The target is a WGR domain-containing protein from Gammaproteobacteria.

Target sequence: MADKLIHEWYLEHCNAAENKNKFYEIMIWERGGKFYIARRYGRIGNNTKAKEIAEFEQFLSAEVKAQELVSAKQFSRKDRYTPVRNIRHNEPNVLTKSAKPQPKKPSKPAAPRKAEVSETDFWSGMVLA

Starting binder sequence: GIEELEEHVKQLEKLLKKYKKVKKIAEKNPKDKKLKNLMDDIDHEMDPYDYLISRGISAFTGVNNRDMSIEEMKKFAKELVKVLKKLQ

Co-folded model of the target and the binder:
Amino acid sequence: MADKLIHEWYLEHCNAAENKNKFYEIMIWERGGKFYIARRYGRIGNNTKAKEIAEFEQFLSAEVKAQELVSAKQFSRKDRYTPVRNIRHNEPNVLTKSAKPQPKKPSKPAAPRKAEVSETDFWSGMVLA
Amino acid sequence: GIEELEEHVKQLEKLLKKYKKVKKIAEKNPKDKKLKNLMDDIDHEMDPYDYLISRGISAFTGVNNRDMSIEEMKKFAKELVKVLKKLQ
């Protein structure tokens, strides 16, 4: 079964004076009930290969991490990237297609996520005004 | 928290050390595109840590650190971690 592309962020940084013409792409893919982040970068127009850099049990965790990576590029103290594409290609399986109640079977325990808790604490110190 | 900030500082410090080593070699081989690409790769790896540490400094202290160099910001964060650990 092929991996399903859920969301894509594509950013560019162009600075002719410094001969910079580069892109940065972050994707969330769904694979076997989990979600991984793939990162691709290079000169604009080059077909560089994406690399998996993180995997999460839950989509929300992957989305938080992906937005962190994108924000790091947009607000870099160095080369600031400009968002060009921000596309939801597919809906994640974890979100139901309907507003159905949770399954009638015994309750499912939430999977613990050590990395998300740490990153969420870090992020919560920055409130957008 | 504090432990997460400390870990991010350690990672950034490791990457900066690697970057400096590659930069010295690249200066002696200015036509080597592989070395330029490697420096770009390391730079991309540093960005999330730079961003996270910068936000951590702001969260703990309110200090605006955007005008600091990455080295200055890292040094500030290392000292901040030491101080915060004493206050625990």

All structures and binding changes described here are computational predictions, not experimental observations.

## Mutant 1: Ile53 to Leu, Arg55 to Tyr

Both residues sit in the binder's second helix, without steady target contact. Set against the starting design, this mutant is predicted to be a weaker binder.

Tyr55 lies against the target's Trp123, while Leu53 finds no partner. The binder shifts and its Pro48 reaches the target's Ala72, but its Asp50 and Asn65 lose contacts with the target's Arg77, and its Tyr51 leaves the target's Ser71. These losses may outweigh the gains. The starting sequence remains the working design.

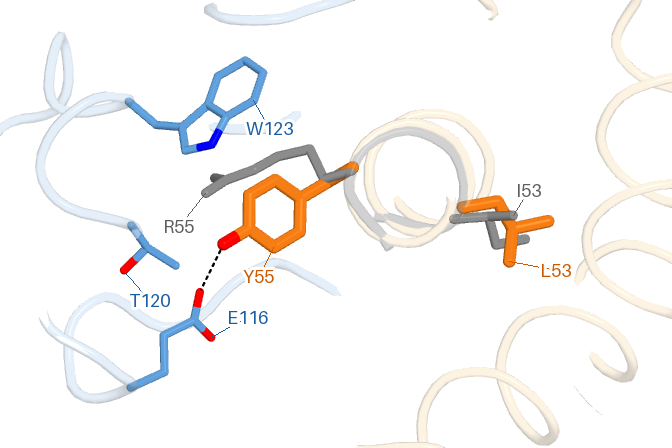
Arg55 to Tyr and Ile53 to Leu near the target's Glu116, Thr120 and Trp123, with old side chains gray, new ones orange and target residues blue. Throughout, dashed lines are the polar contacts of just the one model drawn; the text goes by what most predictions agree on, which may be fewer bonds.

## Mutant 2: His44 to Leu, Ser54 to Gln

In the second helix, the binder's His44 nestles against the target's Tyr24, Tyr41, Lys73 and Tyr81 and hydrogen-bonds to Lys73. The binder's Ser54 only grazes the target's Arg77. The predicted effect on affinity is strongly detrimental.

No reliable complex emerges. Leucine has neither histidine's flat ring nor its hydrogen bonding, which probably matters among these tyrosines, although Gln54 may contribute. Both mutations are dropped.

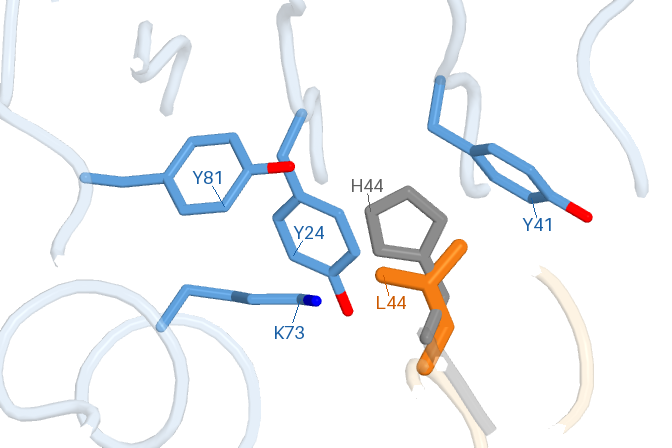
His44 to Leu among the target's Tyr24, Tyr41, Lys73 and Tyr81.

## Mutant 3: Lys36 to Arg, Glu45 to Asp

Along the same binder helix, Lys36 has no steady partner, and Glu45 just brushes Arg39 on a target strand. Swapping in this pair is expected to make a stronger binder.

Asp45 forms a salt bridge with the target's Arg39, and Arg36 stays unengaged. The binder's Asp47 stops packing on the target's Lys73. The shorter side chain at 45 may position its polar end better, though the mutations are not tested separately. This mutant becomes the working design.

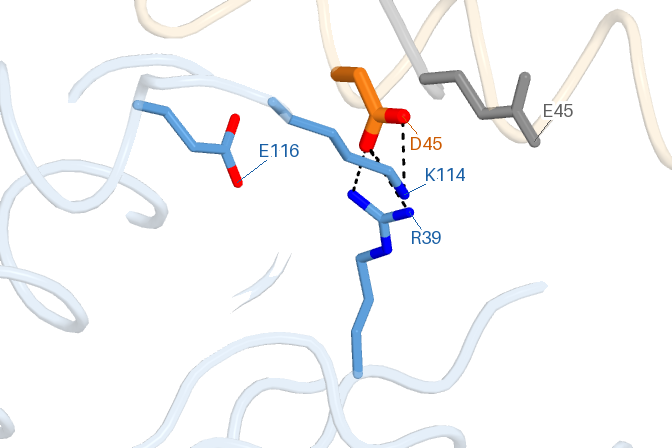
Glu45 to Asp with the target's Arg39, Lys114 and Glu116.

## Mutant 4: Glu7 to Pro, Asp47 to Arg

The binder's Glu7, in the first helix, makes no steady contact. Its Asp47, in the second, forms salt bridges with the target's Lys73 and Lys78. Together, these mutations are predicted to worsen binding greatly.

The binder has no dependable placement. Arginine would put positive charge beside the target's lysines, and proline could disrupt the first helix. Either might be responsible, and neither is kept.

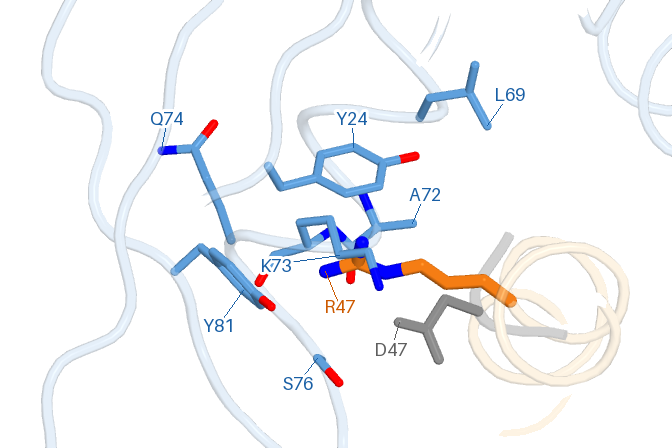
Asp47 to Arg, overlaid on the earlier pose, near the target's Tyr24, Ala72, Lys73 and Tyr81.

## Mutant 5: His44 to Tyr, Asp45 to Tyr

The binder's His44 contacts the target's Tyr24, Tyr41 and Lys73, and its neighbor Asp45 pairs with the target's Arg39. The mutations leave the modelled hold on the target far looser than the working design's.

The predicted placement is too uncertain to read contacts from. Adjacent tyrosines may be too bulky here, and they remove both the histidine and the acid. The working design stands.

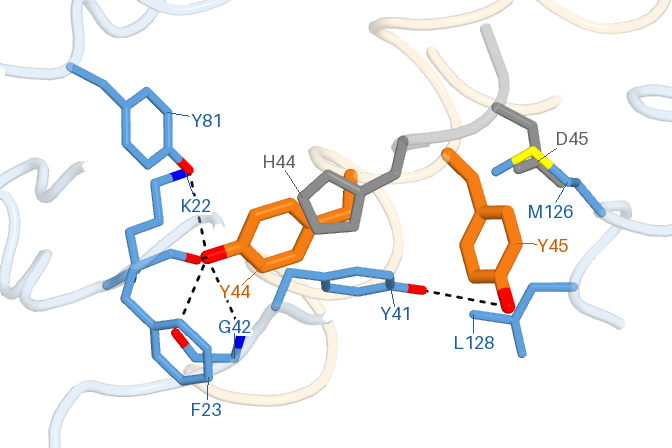
His44 to Tyr and Asp45 to Tyr near the target's Lys22, Phe23, Tyr41 and Tyr81.

## Mutant 6: Met68 to Ser

The binder's Met68, in the loop after the second helix, makes a backbone hydrogen bond to the target's Arg77. Set against the working design, the mutant is predicted to be a roughly equivalent binder.

Ser68 keeps that bond, which likely explains why the side chain matters little. A shift costs the binder's Asp47 its bridge to the target's Lys78, and the binder's Asn65 a hydrogen bond to Arg77, with no clear penalty. Met68 stays.

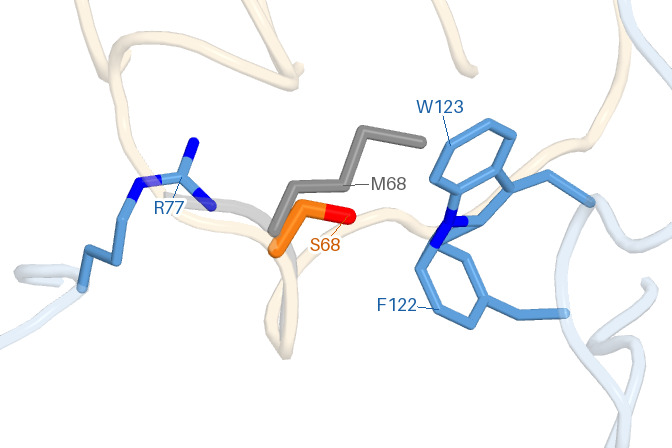
Met68 to Ser with the target's Arg77, Phe122 and Trp123.

## Mutant 7: Asp50 to Asn, Leu52 to Ile

In the binder's second helix, Asp50 packs and forms a salt bridge with the target's Arg77, while Leu52 rests on the target's Glu68. The computed effect on affinity is detrimental.

Asn50 has no steady contact, and Ile52 lies on the target's Phe122 instead. The binder's Asp41 gains a backbone hydrogen bond to the target's Arg39, but its His44, Asn65 and Arg66 each give up a contact. Losing the charge that pairs with Arg77 is a plausible cause, though Ile52 may share the blame. Neither mutation is kept.

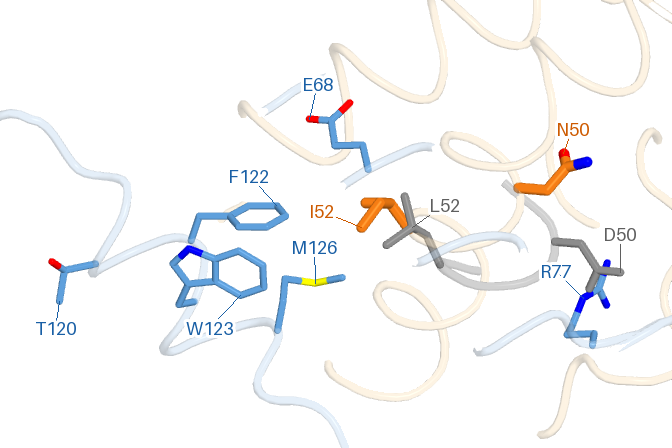
Leu52 to Ile and Asp50 to Asn with the target's Glu68, Arg77 and Phe122.

## Mutant 8: Tyr49 to Arg, Leu52 to Val

The binder's Tyr49, also in the second helix, has no steady partner, and its Leu52 touches the target's Glu68. Swapping in these residues is expected to give an about equally good binder.

Val52 still reaches Glu68, Arg49 stays free, and the binder's Asp47 again packs on the target's Lys73. A smaller hydrophobic side chain seems sufficient at 52. The working design is unchanged.

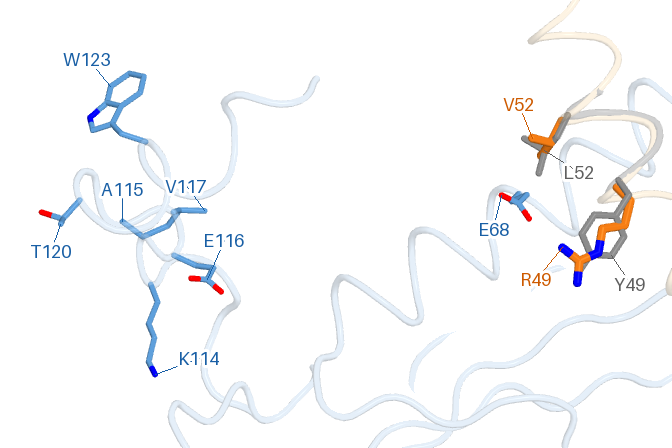
Tyr49 to Arg and Leu52 to Val near the target's Glu68, Glu116 and Trp123.

## Mutant 9: Asp45 to Asn

The binder's Asp45 forms a salt bridge with the target's Arg39. Replacing it with asparagine is predicted to leave binding much the same.

Asn45 hydrogen-bonds to the same arginine. This suggests that a short polar side chain matters more here than a full charge. Asp45 is retained.

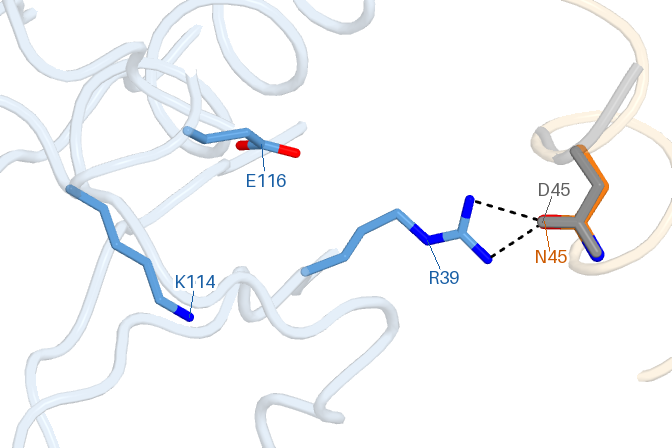
Asp45 to Asn with the target's Arg39, Lys114 and Glu116.

## Mutant 10: Arg36 to Lys, Pro48 to Asp

The binder's Arg36 has no steady contact, and its Pro48, within the second helix, touches Leu69 on a target helix. The mutations leave the predicted hold tighter than the working design's.

Lys36 remains unengaged, while Asp48 keeps the Leu69 contact and adds a salt bridge to the target's Arg39. The binder's Asn37 gains a backbone hydrogen bond to the target's Tyr41, although its Asn65 and Arg66 lose hydrogen bonds to the target's loop. Proline strains helices, so its removal may count for more than the new charge, but this pair cannot establish that. Both mutations enter the working design.

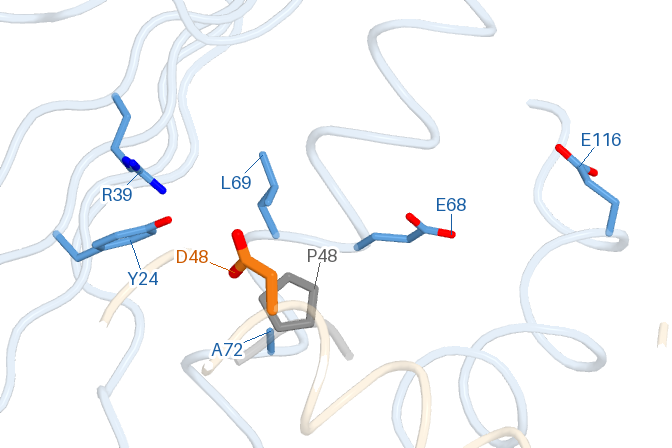
Pro48 to Asp with the target's Arg39, Glu68, Leu69 and Ala72.

## Mutant 11: Asp48 to Gln, Ile70 to Phe

The binder's Asp48 contacts the target's Arg39 and Leu69. Its Ile70, in the third helix, skims the target's Arg77. Compared with the working design, this mutant is modelled as an approximately equivalent binder.

Gln48 keeps Leu69 but loses the salt bridge, and Phe70 remains marginal. The binder's Ser54 and Met73 pick up contacts with Arg77. Either these compensate or the bridge is worth little. The mutations are not carried forward.

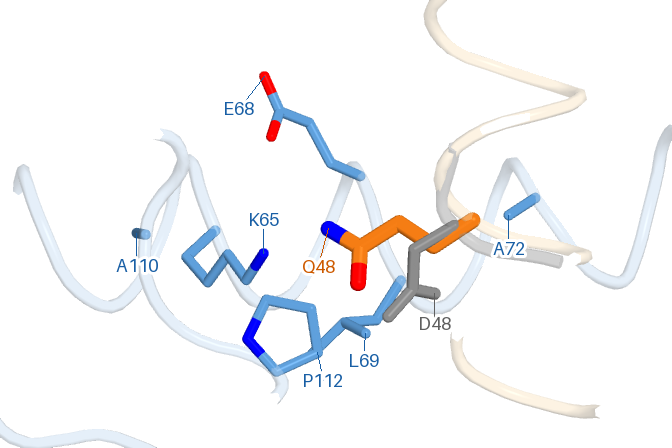
Asp48 to Gln near the target's Lys65, Glu68, Leu69 and Ala72.

## Mutant 12: Asp50 to Arg, Asn64 to Leu

The binder's Asp50 pairs with the target's Arg77, while its loop residue Asn64 has no steady contact. The expected effect on affinity is severely detrimental.

Arg50 finds no partner, and Leu64 hardly reaches Arg77. As the binder moves, its Asp48 gains a salt bridge to the target's Lys65 and its Asp41 loses one to the target's Arg39. Turning attraction to Arg77 into repulsion is the likeliest cause, consistent with mutant 7, though Leu64 is not ruled out. Both mutations are discarded.

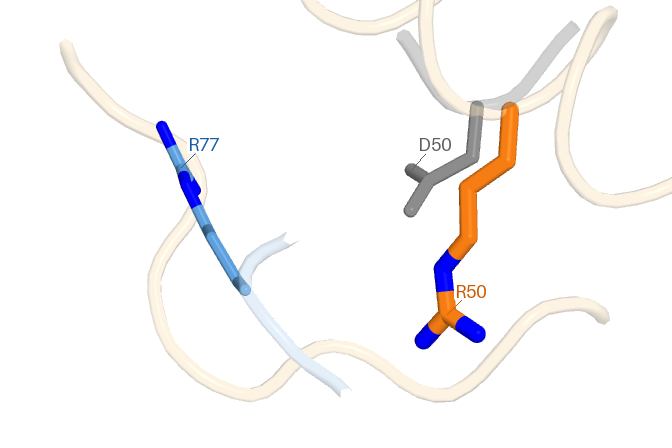
Asp50 to Arg beside the target's Arg77.

## Mutant 13: His44 to Arg, Asp67 to Ser

The binder's His44 sits against the target's Tyr24 and Tyr41 and hydrogen-bonds to its Lys73. Asp67, in the binder's loop, has no steady partner. Swapping in this pair is predicted to make a much weaker binder.

No trustworthy binding arrangement results. Arginine is long and positive, probably a poor match beside Lys73. Every His44 replacement so far comes with a second mutation, but the shared outcome points to the histidine. The working design stays.

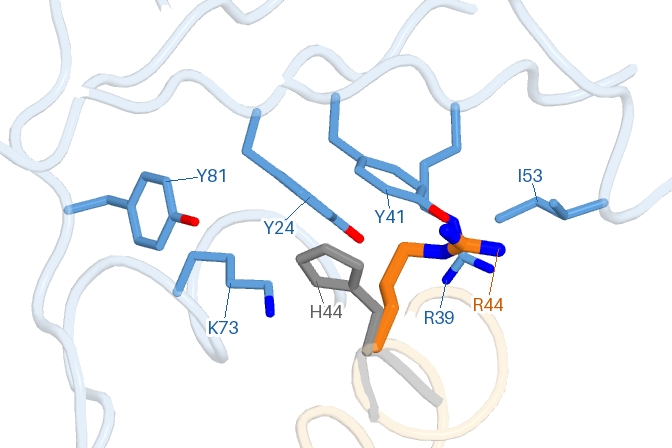
His44 to Arg, overlaid on the earlier pose, among the target's Tyr24, Arg39, Tyr41 and Lys73.

## Mutant 14: Asp48 to Leu

The binder's Asp48 bridges to the target's Arg39 and touches its Leu69. Putting leucine here improves predicted binding.

Leu48 gives up the salt bridge and packs against the target's Glu68 and Leu69. The binder's Asn65 and Met73 regain contacts with the target's Arg77. Leucine favors helices and can cover the nonpolar parts of these target residues, which likely serves better than a charge. This single mutation joins the working design.

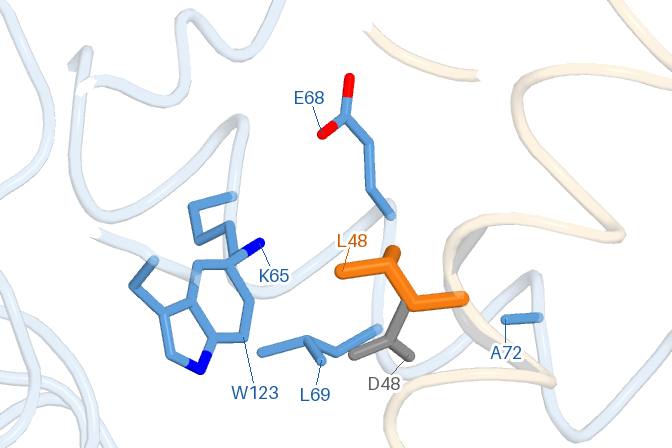
Asp48 to Leu with the target's Lys65, Glu68, Leu69 and Ala72.

## Mutant 15: Tyr51 to Ala, Ile70 to Glu

The binder's Tyr51, in the second helix, covers Ser71, Ala72 and Phe75 on the target's helix. The binder's Ile70 only brushes the target's Arg77. The mutations leave the computed hold far looser than the working design's.

Ala51 reaches only Ala72. Glu70 packs and pairs with the target's Lys78, while the binder's Asp43 loses its own bridge to that lysine, among other rearrangements. Removing the aromatic ring probably costs the most, although Glu70 could contribute. Neither mutation is kept.

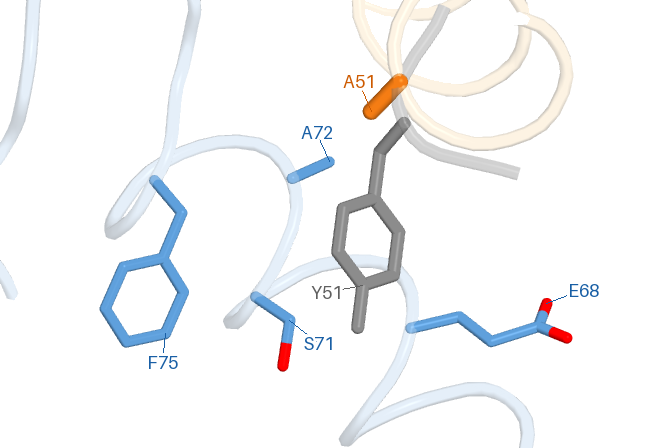
Tyr51 to Ala with the target's Glu68, Ser71, Ala72 and Phe75.

## Mutant 16: Lys18 to Arg

The binder's Lys18, in the first helix, makes no steady contact. Set against the working design, the mutant is predicted to bind about as well.

Arg18 just grazes the target's Glu119, and the binder's Ser54 gains a hydrogen bond to the target's Arg77. A like-for-like exchange at the periphery probably changes little. Lys18 stays.

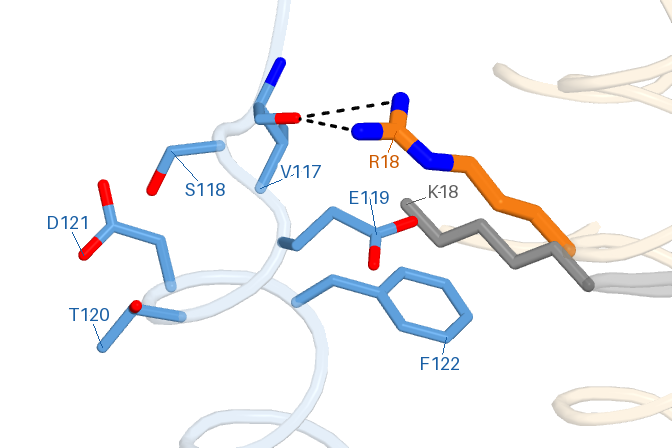
Lys18 to Arg near the target's Ser118, Glu119, Thr120 and Asp121.

## The final design

Mutant 14 is the best design overall, with a confidently modelled interface and far stronger predicted binding than the start. Because position 36 returns to lysine, its net mutations are Glu45 to Asp and Pro48 to Leu.

Final binder sequence: GIEELEEHVKQLEKLLKKYKKVKKIAEKNPKDKKLKNLMDDIDHDMDLYDYLISRGISAFTGVNNRDMSIEEMKKFAKELVKVLKKLQ

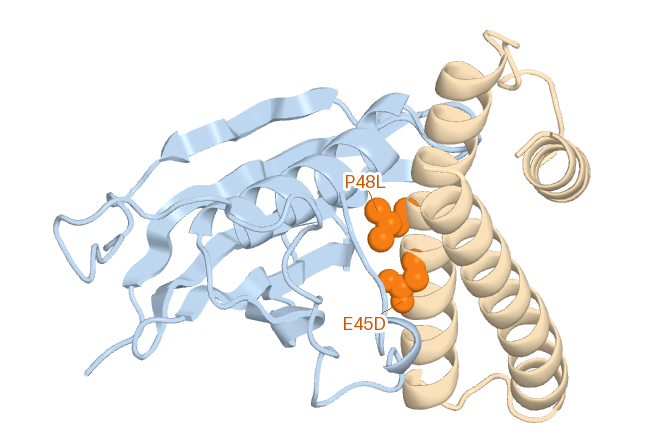
The final complex, with the target pale blue, the binder pale orange and the side chains that differ from the start as orange spheres.

## What this target wants

The predictions favor a binder whose second helix presents acids to the target's basic residues. The binder's Asp41 pairs with the target's Arg39 and Lys51, Asp43 with Lys78, Asp45 with Arg39, Asp47 with Lys73 and Lys78, and Asp50 with Arg77. Asparagine serves about as well at 45, whereas 50 appears to need its charge. The binder's following loop also holds Arg77, largely through backbone hydrogen bonds, and tolerates serine at 68.

Between these charges, the predictions favor histidine at binder position 44, against the target's Tyr24, Tyr41 and Lys73. Facing the target's helix from Glu68 to Phe75, they favor leucine at 48, tyrosine at 51, and leucine or valine at 52. The binder's Arg55 adds a salt bridge to the target's Glu68.

The changes to avoid are replacing the binder's His44, shrinking its Tyr51, putting positive charge at 47 or 50, and placing proline within its helices. These cautions are inferences, drawn largely from mutants that change two residues at once.